One leucine on a β-strand of the target, a BLUF domain-containing protein, met two loops of the starting nanobody at once. Around it lay neighbouring strands, a helix and a tail ending in lysines.

Target: MPHTLCYVSSAKSSLTDLDIDHLFRVNKRNNTKYGISGILVYNYGNFLQILEGDKQTIYFLFEKISQDSRHNNIIKLIDASTDEHIFEGYDSGFVIVENSKKLNQLKKYLDWVKEAELNTVDKIINIVENFIVKK

Starting nanobody: EVQLVESGGGLVQPGGSLRLSCAASGFTFSDYIMSWVRQAPGKGLEWVSYIFRDSGLKNYADSVKGRFTISRDNSKNTLYLQMNSLRAEDTASYYCARLILGEVRFDVWGQGTLVTVSS

The two are predicted to dock like this:
């Protein structure tokens, strides 16, 4: 059953750049392995993650994410069945967005997808825009 | 000055309903994501719900989903929480808060309004 889960959270302040890089690699590897598309955005010490795929697989992953002590203040923004996967065609299907160049590429991709006028796309665009500009 | 003022709390029997209001002033209410957060006596804060500027995106904690409805009227600078099928576990002080999503933080809070669900 197609499903989308989106959350924000705060990285633990004690994490080093190396810790964060390791987290990125493991997160991308696991999501790719389990057929999950989406993004993980890291900006100003905070995470935004979007997971698209099978509902049971997403809930399994989110349970592990929720128990991970490397972040806190988790707020689930979307948890719904969806007909569409926005990020399957974006790069390798799951993308880490951790610098301004990748943020600009994400913005361009979302603008392109927005022209398809899909309701789920509008929700994701609103979340990403508010997260990036700290709104 | 930026203010959030909650009202509508009170004593209600289990299964009853209440509607909370939050009046905002001192900022452009329509530009912000708003949230309800509650604190049961002797407990920590529990996030209840959020709503985006245009009401197009909202969600709820699992403990209240299907029973509570968040809404807003940007022309009146007012946030609402409709609480139905109230349970003793919903007894708490309810706070209106402004959510800054990119900082994962509530930067402005109201004083709270007390909801007591009791026979």
């Amino acid at each position: 059953m197609p499903h989308t889960l989106c959350y924000v959270s705060s990285a633990k302040s004690s994490l080093t750049d190396l810790d964060i890089d390791h987290l990125f690699r493991v997160n991308k590897r696991n999501n790719t392995k389990y057929g999950i598309s989406g993004i993980l955005v890291y900006n100003y010490g905070n995470f935004l993650q979007i997971l698209e795929g099978d509902k049971q697989t997403i809930y399994f992953l989110f349970e592990k994410i929720s128990q991970d002590s490397r972040h806190n203040n988790i707020i689930k923004l979307i948890d719904a069945s969806t007909d569409e996967h926005i990020f399957e065609g974006y790069d390798s299907g799951f993308v880490i967005v951790e610098n301004s160049k990748k943020l600009n590429q994400l913005k361009k991709y979302l603008d392109w997808v927005k022209e398809a006028e899909l309701n789920t796309v509008d929700k994701i665009i609103n979340i990403v825009e508010n997260f990036i500009v700290k709104k | 000055e930026v203010q959030l003022v909650e009202s509508g709390g009170g004593l209600v029997q289990p299964g009853g309903s209440l509607r909370l209001s939050c009046a905002a002033s001192g900022f452009t209410f329509s530009d912000y994501i708003m949230s309800w957060v509650r604190q049961a006596p002797g407990k920590g804060l529990e996030w209840v719900s959020y709503i985006f500027r245009d009401s197009g995106l909202k969600n709820y904690a699992d403990s209240v989903k299907g029973r509570f409805t968040i809404s807003r009227d940007n022309s009146k600078n007012t946030l609402y929480l409709q609480m139905n099928s109230l349970r003793a576990e919903d007894t708490a002080s309810y706070y209106c808060a402004r959510l800054i999503l990119g900082e994962v933080r509530f930067d402005v809070w109201g004083q709270g309004t007390l909801v007591t669900v009791s026979s």

All structures and effects on binding here were a prediction model's plausible guesses, not measurements. Numbering runs sequentially along each chain, without an antibody scheme. The leucine was target Leu77, and the starting nanobody served as the initial baseline.

## Candidate 1: positions 53 and 54

Arg53→Tyr and Asp54→Leu replaced two charged CDR2 residues. The arginine had sat near the like-charged target Lys135, and the aspartate had grazed target Asn126. The modelled interaction became much weaker. No reliable pose emerged, so any relief of repulsion was apparently outweighed.

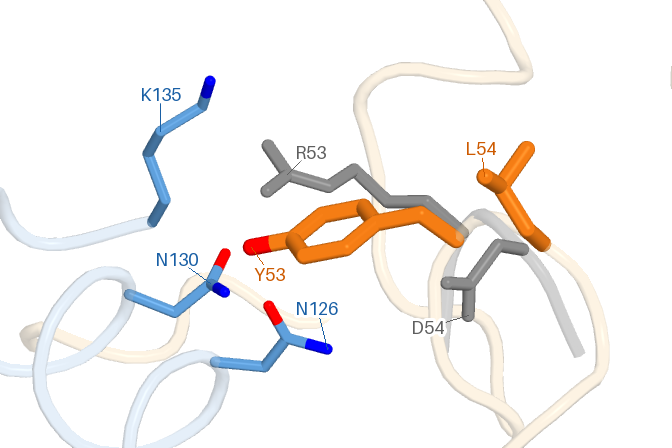
Arg53→Tyr and Asp54→Leu, overlaid on the earlier pose near target Asn126, Asn130 and Lys135, with old side chains gray, new ones orange and target residues blue. The close-ups each come from a single predicted structure, whose polar contacts are dashed; the text follows the consensus of the predictions, so the two can differ.

## Candidate 2: positions 100 and 102

In CDR3, Ile100→Asp changed a residue resting against target Lys134 and Lys135, while Gly102→Trp enlarged one whose backbone hydrogen-bonded to target Asn46. This weakened the modelled interaction. The pose was uncertain: lost packing or the bulky ring may have offset any attraction to the lysines.

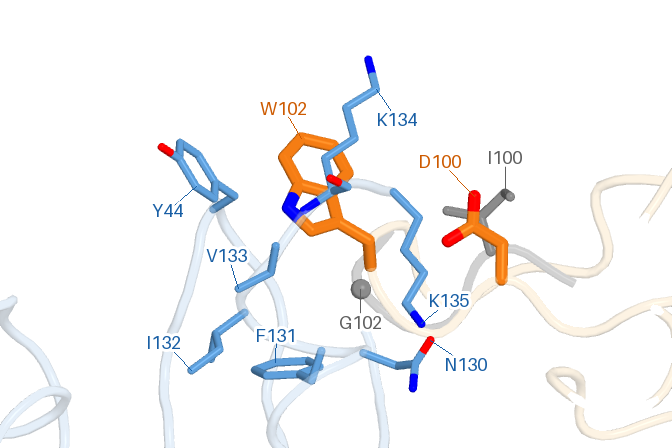
Ile100→Asp and Gly102→Trp near target Phe131, Lys134 and Lys135.

## Candidate 3: positions 100 and 102 again

Ile100→Glu put a longer acid beside the same target lysines, again with Gly102→Trp. The modelled interaction was weaker here too. Extra reach restored no dependable pose, though the shared tryptophan prevented judging either acid alone.

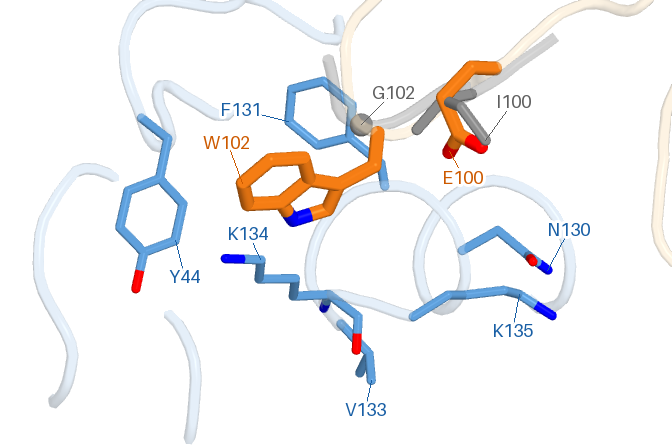
Ile100→Glu and Gly102→Trp near target Phe131, Lys134 and Lys135.

## Candidate 4: positions 56 and 102

Gly56→Phe and Gly102→Leu added hydrophobic side chains where the binder had brushed target Lys123 and bonded to target Asn46, respectively. The result was a weaker modelled interaction. With no trustworthy pose, crowding at either position remained only a possible cause.

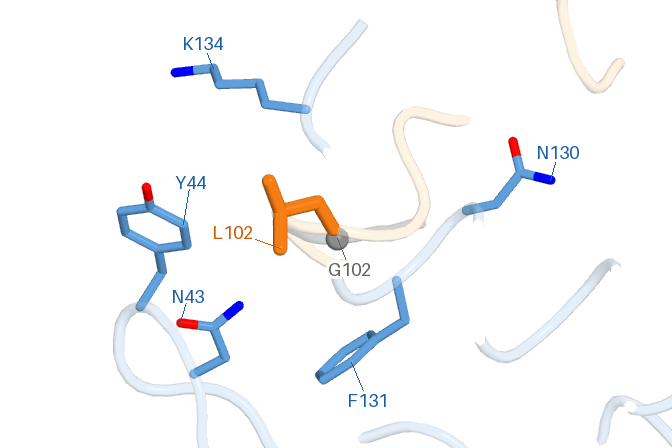
Gly102→Leu near target Tyr44, Asn130 and Phe131.

## Candidate 5: positions 50 and 102

Tyr50→Ile removed a CDR2 ring that lay against target Leu77 and hydrogen-bonded to its backbone. Gly102→Gln accompanied it. The modelled interaction stayed about level, and the baseline was retained.

Gln102 kept the bond to target Asn46 and reached target Tyr44, Phe131 and Lys134, so this position could hold a sizeable side chain. Ile50 only skimmed the strand, and other contacts shifted from the target's helix and tail toward that strand. Gains and losses seemingly cancelled.

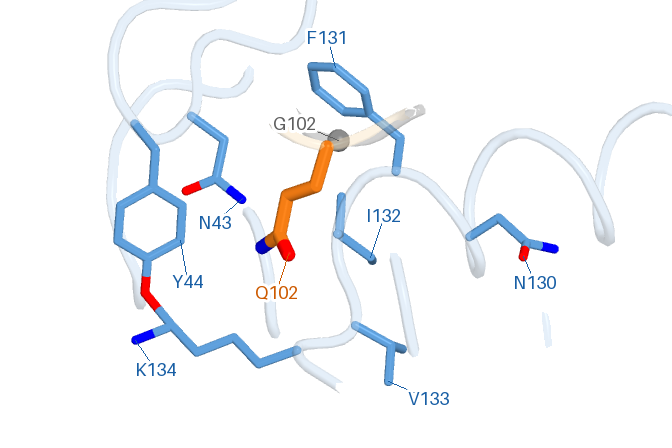
Gly102→Gln near target Tyr44, Phe131 and Lys134.

## Candidate 6: positions 50 and 57

Tyr50→Gln and Leu57→Gln made the binder more polar where it had covered target Leu77 and target Lys123 and Ile127, respectively. The modelled interaction weakened. No pose was convincing, plausibly because amides made poor partners for these largely nonpolar surfaces.

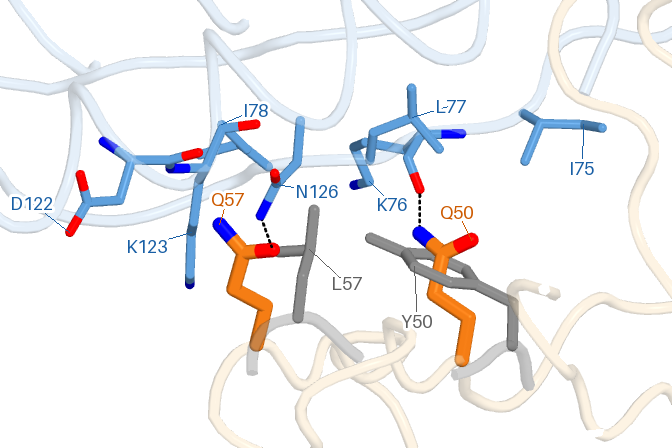
Tyr50→Gln and Leu57→Gln near target Leu77, Ile78 and Lys123.

## Candidate 7: position 56

Gly56→Asp placed an acid where the glycine had just reached target Lys123. The modelled interaction grew stronger, making this the baseline.

Asp56 still only brushed the lysine, but binder Asn59 gained a hydrogen bond to the backbone of target Leu77. Longer-range attraction or a small loop adjustment may have helped.

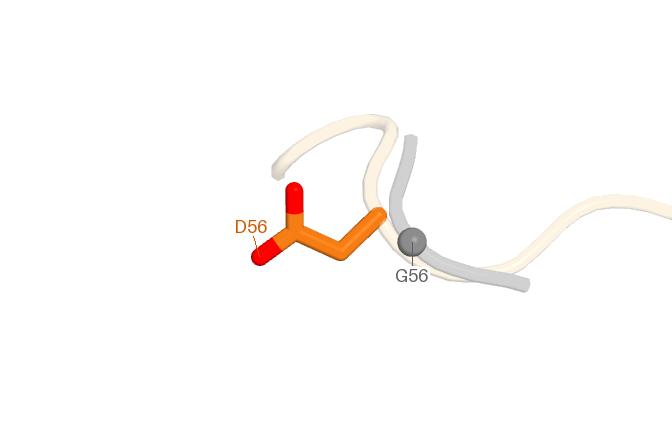
Gly56→Asp, with no target residue close enough to be drawn.

## Candidate 8: positions 56 and 104

Asp56→Gly restored the glycine near target Lys123. Val104→Ile enlarged a CDR3 residue nestled among target Val8, Ser9, Asn46 and Asn73. The modelled interaction weakened sharply.

The pose became unreliable. Only Ile104 distinguished this candidate from the starting nanobody, which had a defined interface, suggesting that the recess had little room for another carbon.

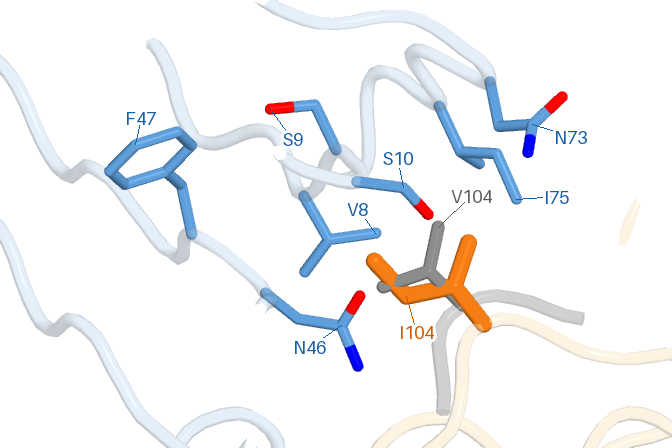
Val104→Ile near target Val8, Ser9, Asn46 and Asn73.

## Candidate 9: positions 31 and 50

Asp31→Glu lengthened a CDR1 residue that grazed target Lys135, and Tyr50→Leu replaced the ring bonded to target Leu77. Together they strengthened the modelled interaction, and both entered the baseline.

Glu31 made no steady contact, while Leu50 kept the packing on target Leu77 without the hydrogen bond. Binder Asn59 switched its bond to the backbone of target Lys76, and framework Lys65 formed a salt bridge with target Asp79, despite also nearing Lys76. A smaller residue at 50 may have let this edge settle closer, although neither substitution was tested alone.

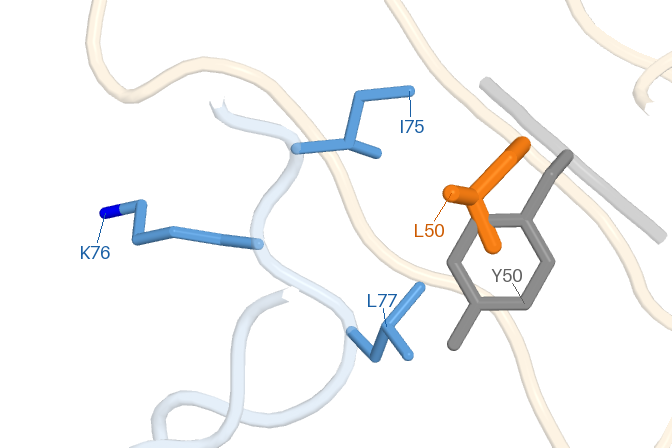
Tyr50→Leu near target Ile75, Lys76 and Leu77.

## Candidate 10: position 57

Leu57→Val shortened the side chain that had lain against target Lys123 and Ile127. A far weaker modelled interaction followed. No credible pose remained; in this baseline, the leucine's reach may have been needed to hold CDR2 against the helix.

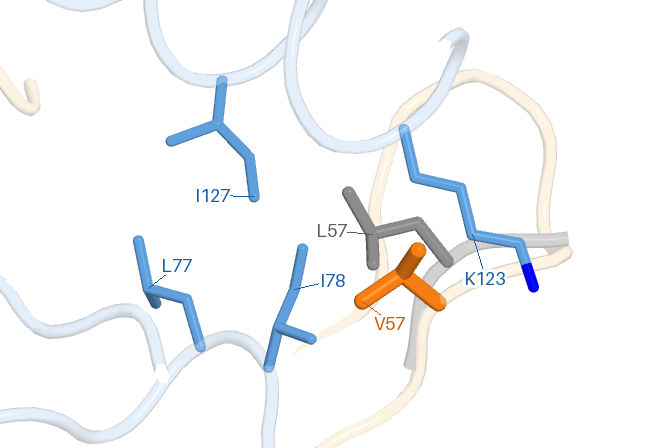
Leu57→Val near target Leu77, Lys123 and Ile127.

## Candidate 11: position 52

Phe52→Tyr added a hydroxyl to the CDR2 ring resting on target Asn126 and Ile127. The modelled interaction got weaker. Tyr52 retained Ile127 but lost Asn126, suggesting that the hydroxyl displaced the ring without finding a partner.

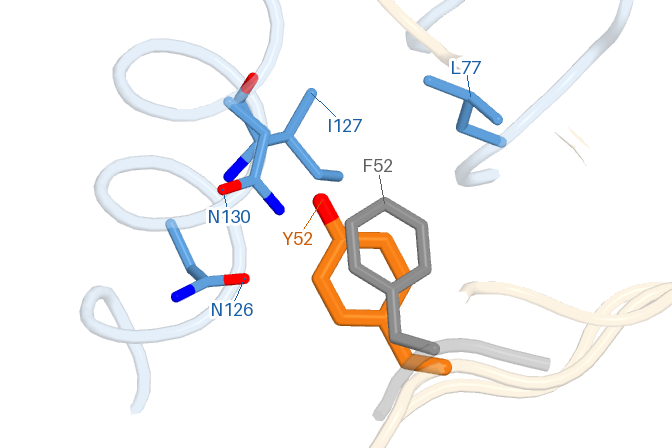
Phe52→Tyr near target Asn126, Ile127 and Asn130.

## Candidate 12: positions 99 and 102

Leu99→Ile moved the branch of a CDR3 side chain touching target Ile75, and Gly102→Asp charged the residue bonded to target Asn46. The pair left the modelled interaction much weaker. The pose was unresolved; burying an acid near target Phe131 could have been costly, as could the altered branching.

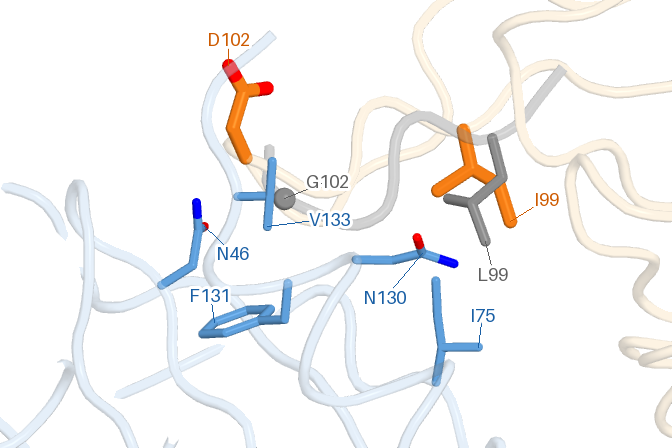
Leu99→Ile and Gly102→Asp near target Asn46, Ile75 and Phe131.

## Candidate 13: positions 58 and 102

Lys58→Ile changed a CDR2 residue with no steady contact, and Gly102→Ser added a small polar group to the residue bonded to target Asn46. The modelled interaction strengthened, and both were carried forward.

Ser102 kept that bond, hydrogen-bonded to the backbones of target Asn130 and Val133, and touched target Phe131. Binder Asp56 also bonded to target Asn126, and binder Leu57 reached target Leu77. Serine plausibly fastened CDR3 to the helix end, though Ile58, still without steady contact, could have contributed indirectly.

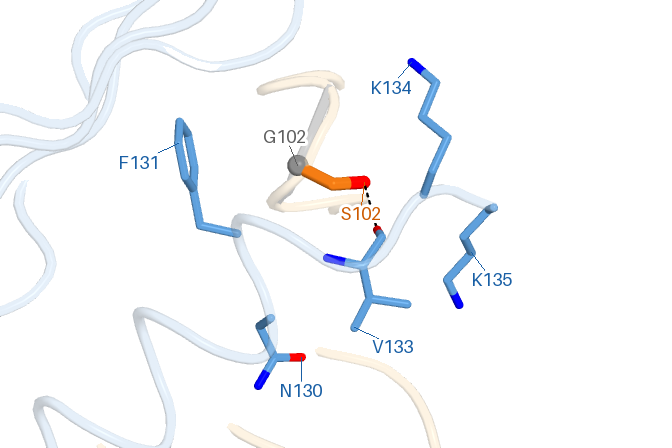
Gly102→Ser near target Asn130, Phe131 and Val133.

## Candidate 14: positions 52 and 101

Phe52→Leu removed the ring on target Asn126 and Ile127. Leu101→Asp charged a CDR3 residue surrounded by target Val8, Leu77, Asn130 and Phe131. The modelled interaction lost much of its strength. No pose could be trusted, probably because a carboxylate suited that greasy pocket poorly, though losing the ring may also have mattered.

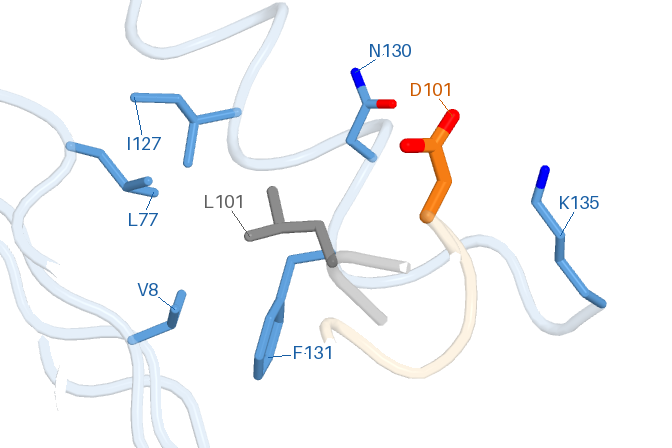
Leu101→Asp, overlaid on the earlier pose near target Val8, Leu77 and Phe131.

## Candidate 15: positions 57 and 99

Leu57→Val shortened a residue now touching target Leu77, Ile78 and Ile127, while Leu99→Tyr put a ring in place of the leucine on target Ile75. The modelled interaction came out stronger, and the pair joined the baseline.

Tyr99 stayed on target Ile75, and Val57 met target Lys123 and Ile127. Binder Leu101 regained target Ile127, while binder Ile100 left target Lys135. The contacts did not explain why valine fared differently from candidate 10; Tyr99, or the intervening Ile58 and Ser102, may have changed its setting.

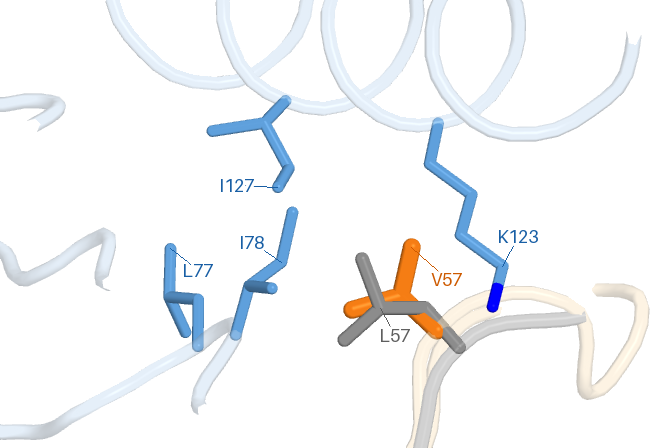
Leu57→Val near target Leu77, Lys123 and Ile127.

## Candidate 16: positions 99 and 102

Tyr99→Gln removed the ring on target Ile75, and Ser102→Asp charged the residue held by target Asn46, Asn130 and Phe131. The modelled interaction became far weaker. The pose was doubtful, as with the earlier Asp102, consistent with an acid sitting badly among backbone carbonyls, but lost packing at 99 was another possible cause.

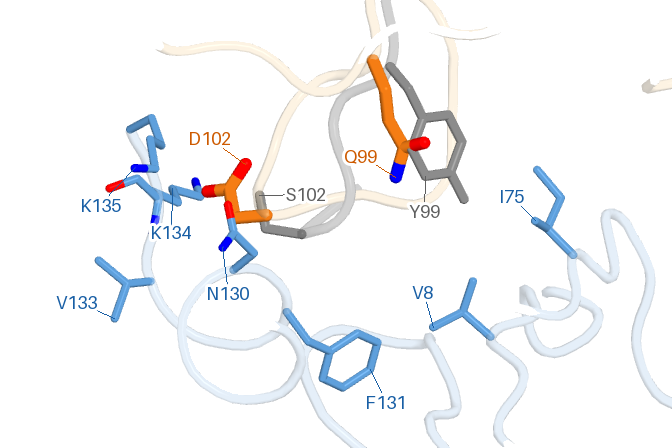
Tyr99→Gln and Ser102→Asp, overlaid on the earlier pose near target Ile75, Asn130 and Phe131.

## What the predictions favored

Candidate 15 was best overall, with a confidently predicted interface and a far stronger modelled interaction than the start. It carried Asp31→Glu, Tyr50→Leu, Gly56→Asp, Leu57→Val, Lys58→Ile, Leu99→Tyr and Gly102→Ser.

Final nanobody: EVQLVESGGGLVQPGGSLRLSCAASGFTFSEYIMSWVRQAPGKGLEWVSLIFRDSDVINYADSVKGRFTISRDNSKNTLYLQMNSLRAEDTASYYCARYILSEVRFDVWGQGTLVTVSS

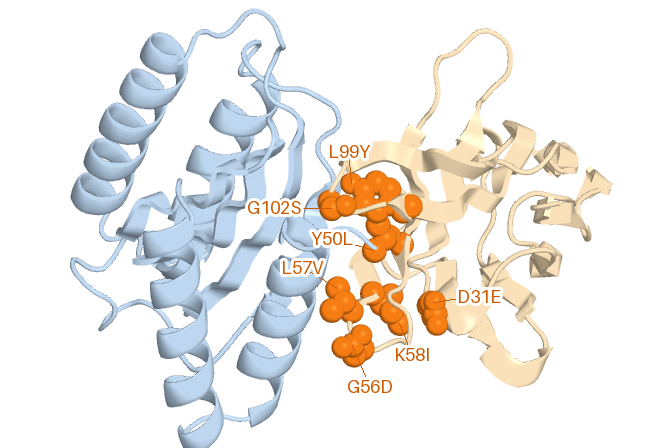
The final complex, with the target pale blue, the binder pale orange and side chains differing from the start as orange spheres.

The predictions favored a nonpolar centre: binder Leu101 among target Val8, Leu77, Ile127 and Phe131, with Leu50 on target Leu77, Phe52 and Val57 on target Ile127, Tyr99 on target Ile75, and a compact Val104 by target Val8. Polar contacts framed it, joining binder Ser102 to target Asn46 and Asn130, Asp56 to target Asn126, and Asn59 to the target's strand backbone. Framework Asp62 and Lys65 paired with target Lys76 and Asp79.

The predictions disfavored a hydroxyl on binder Phe52, enlarging Val104, and shortening Leu57 without supporting changes. Less certainly, since these came in pairs, they argued against acids at binder positions 100 to 102, large hydrophobes at 102, and glutamine at 50, 57 or 99.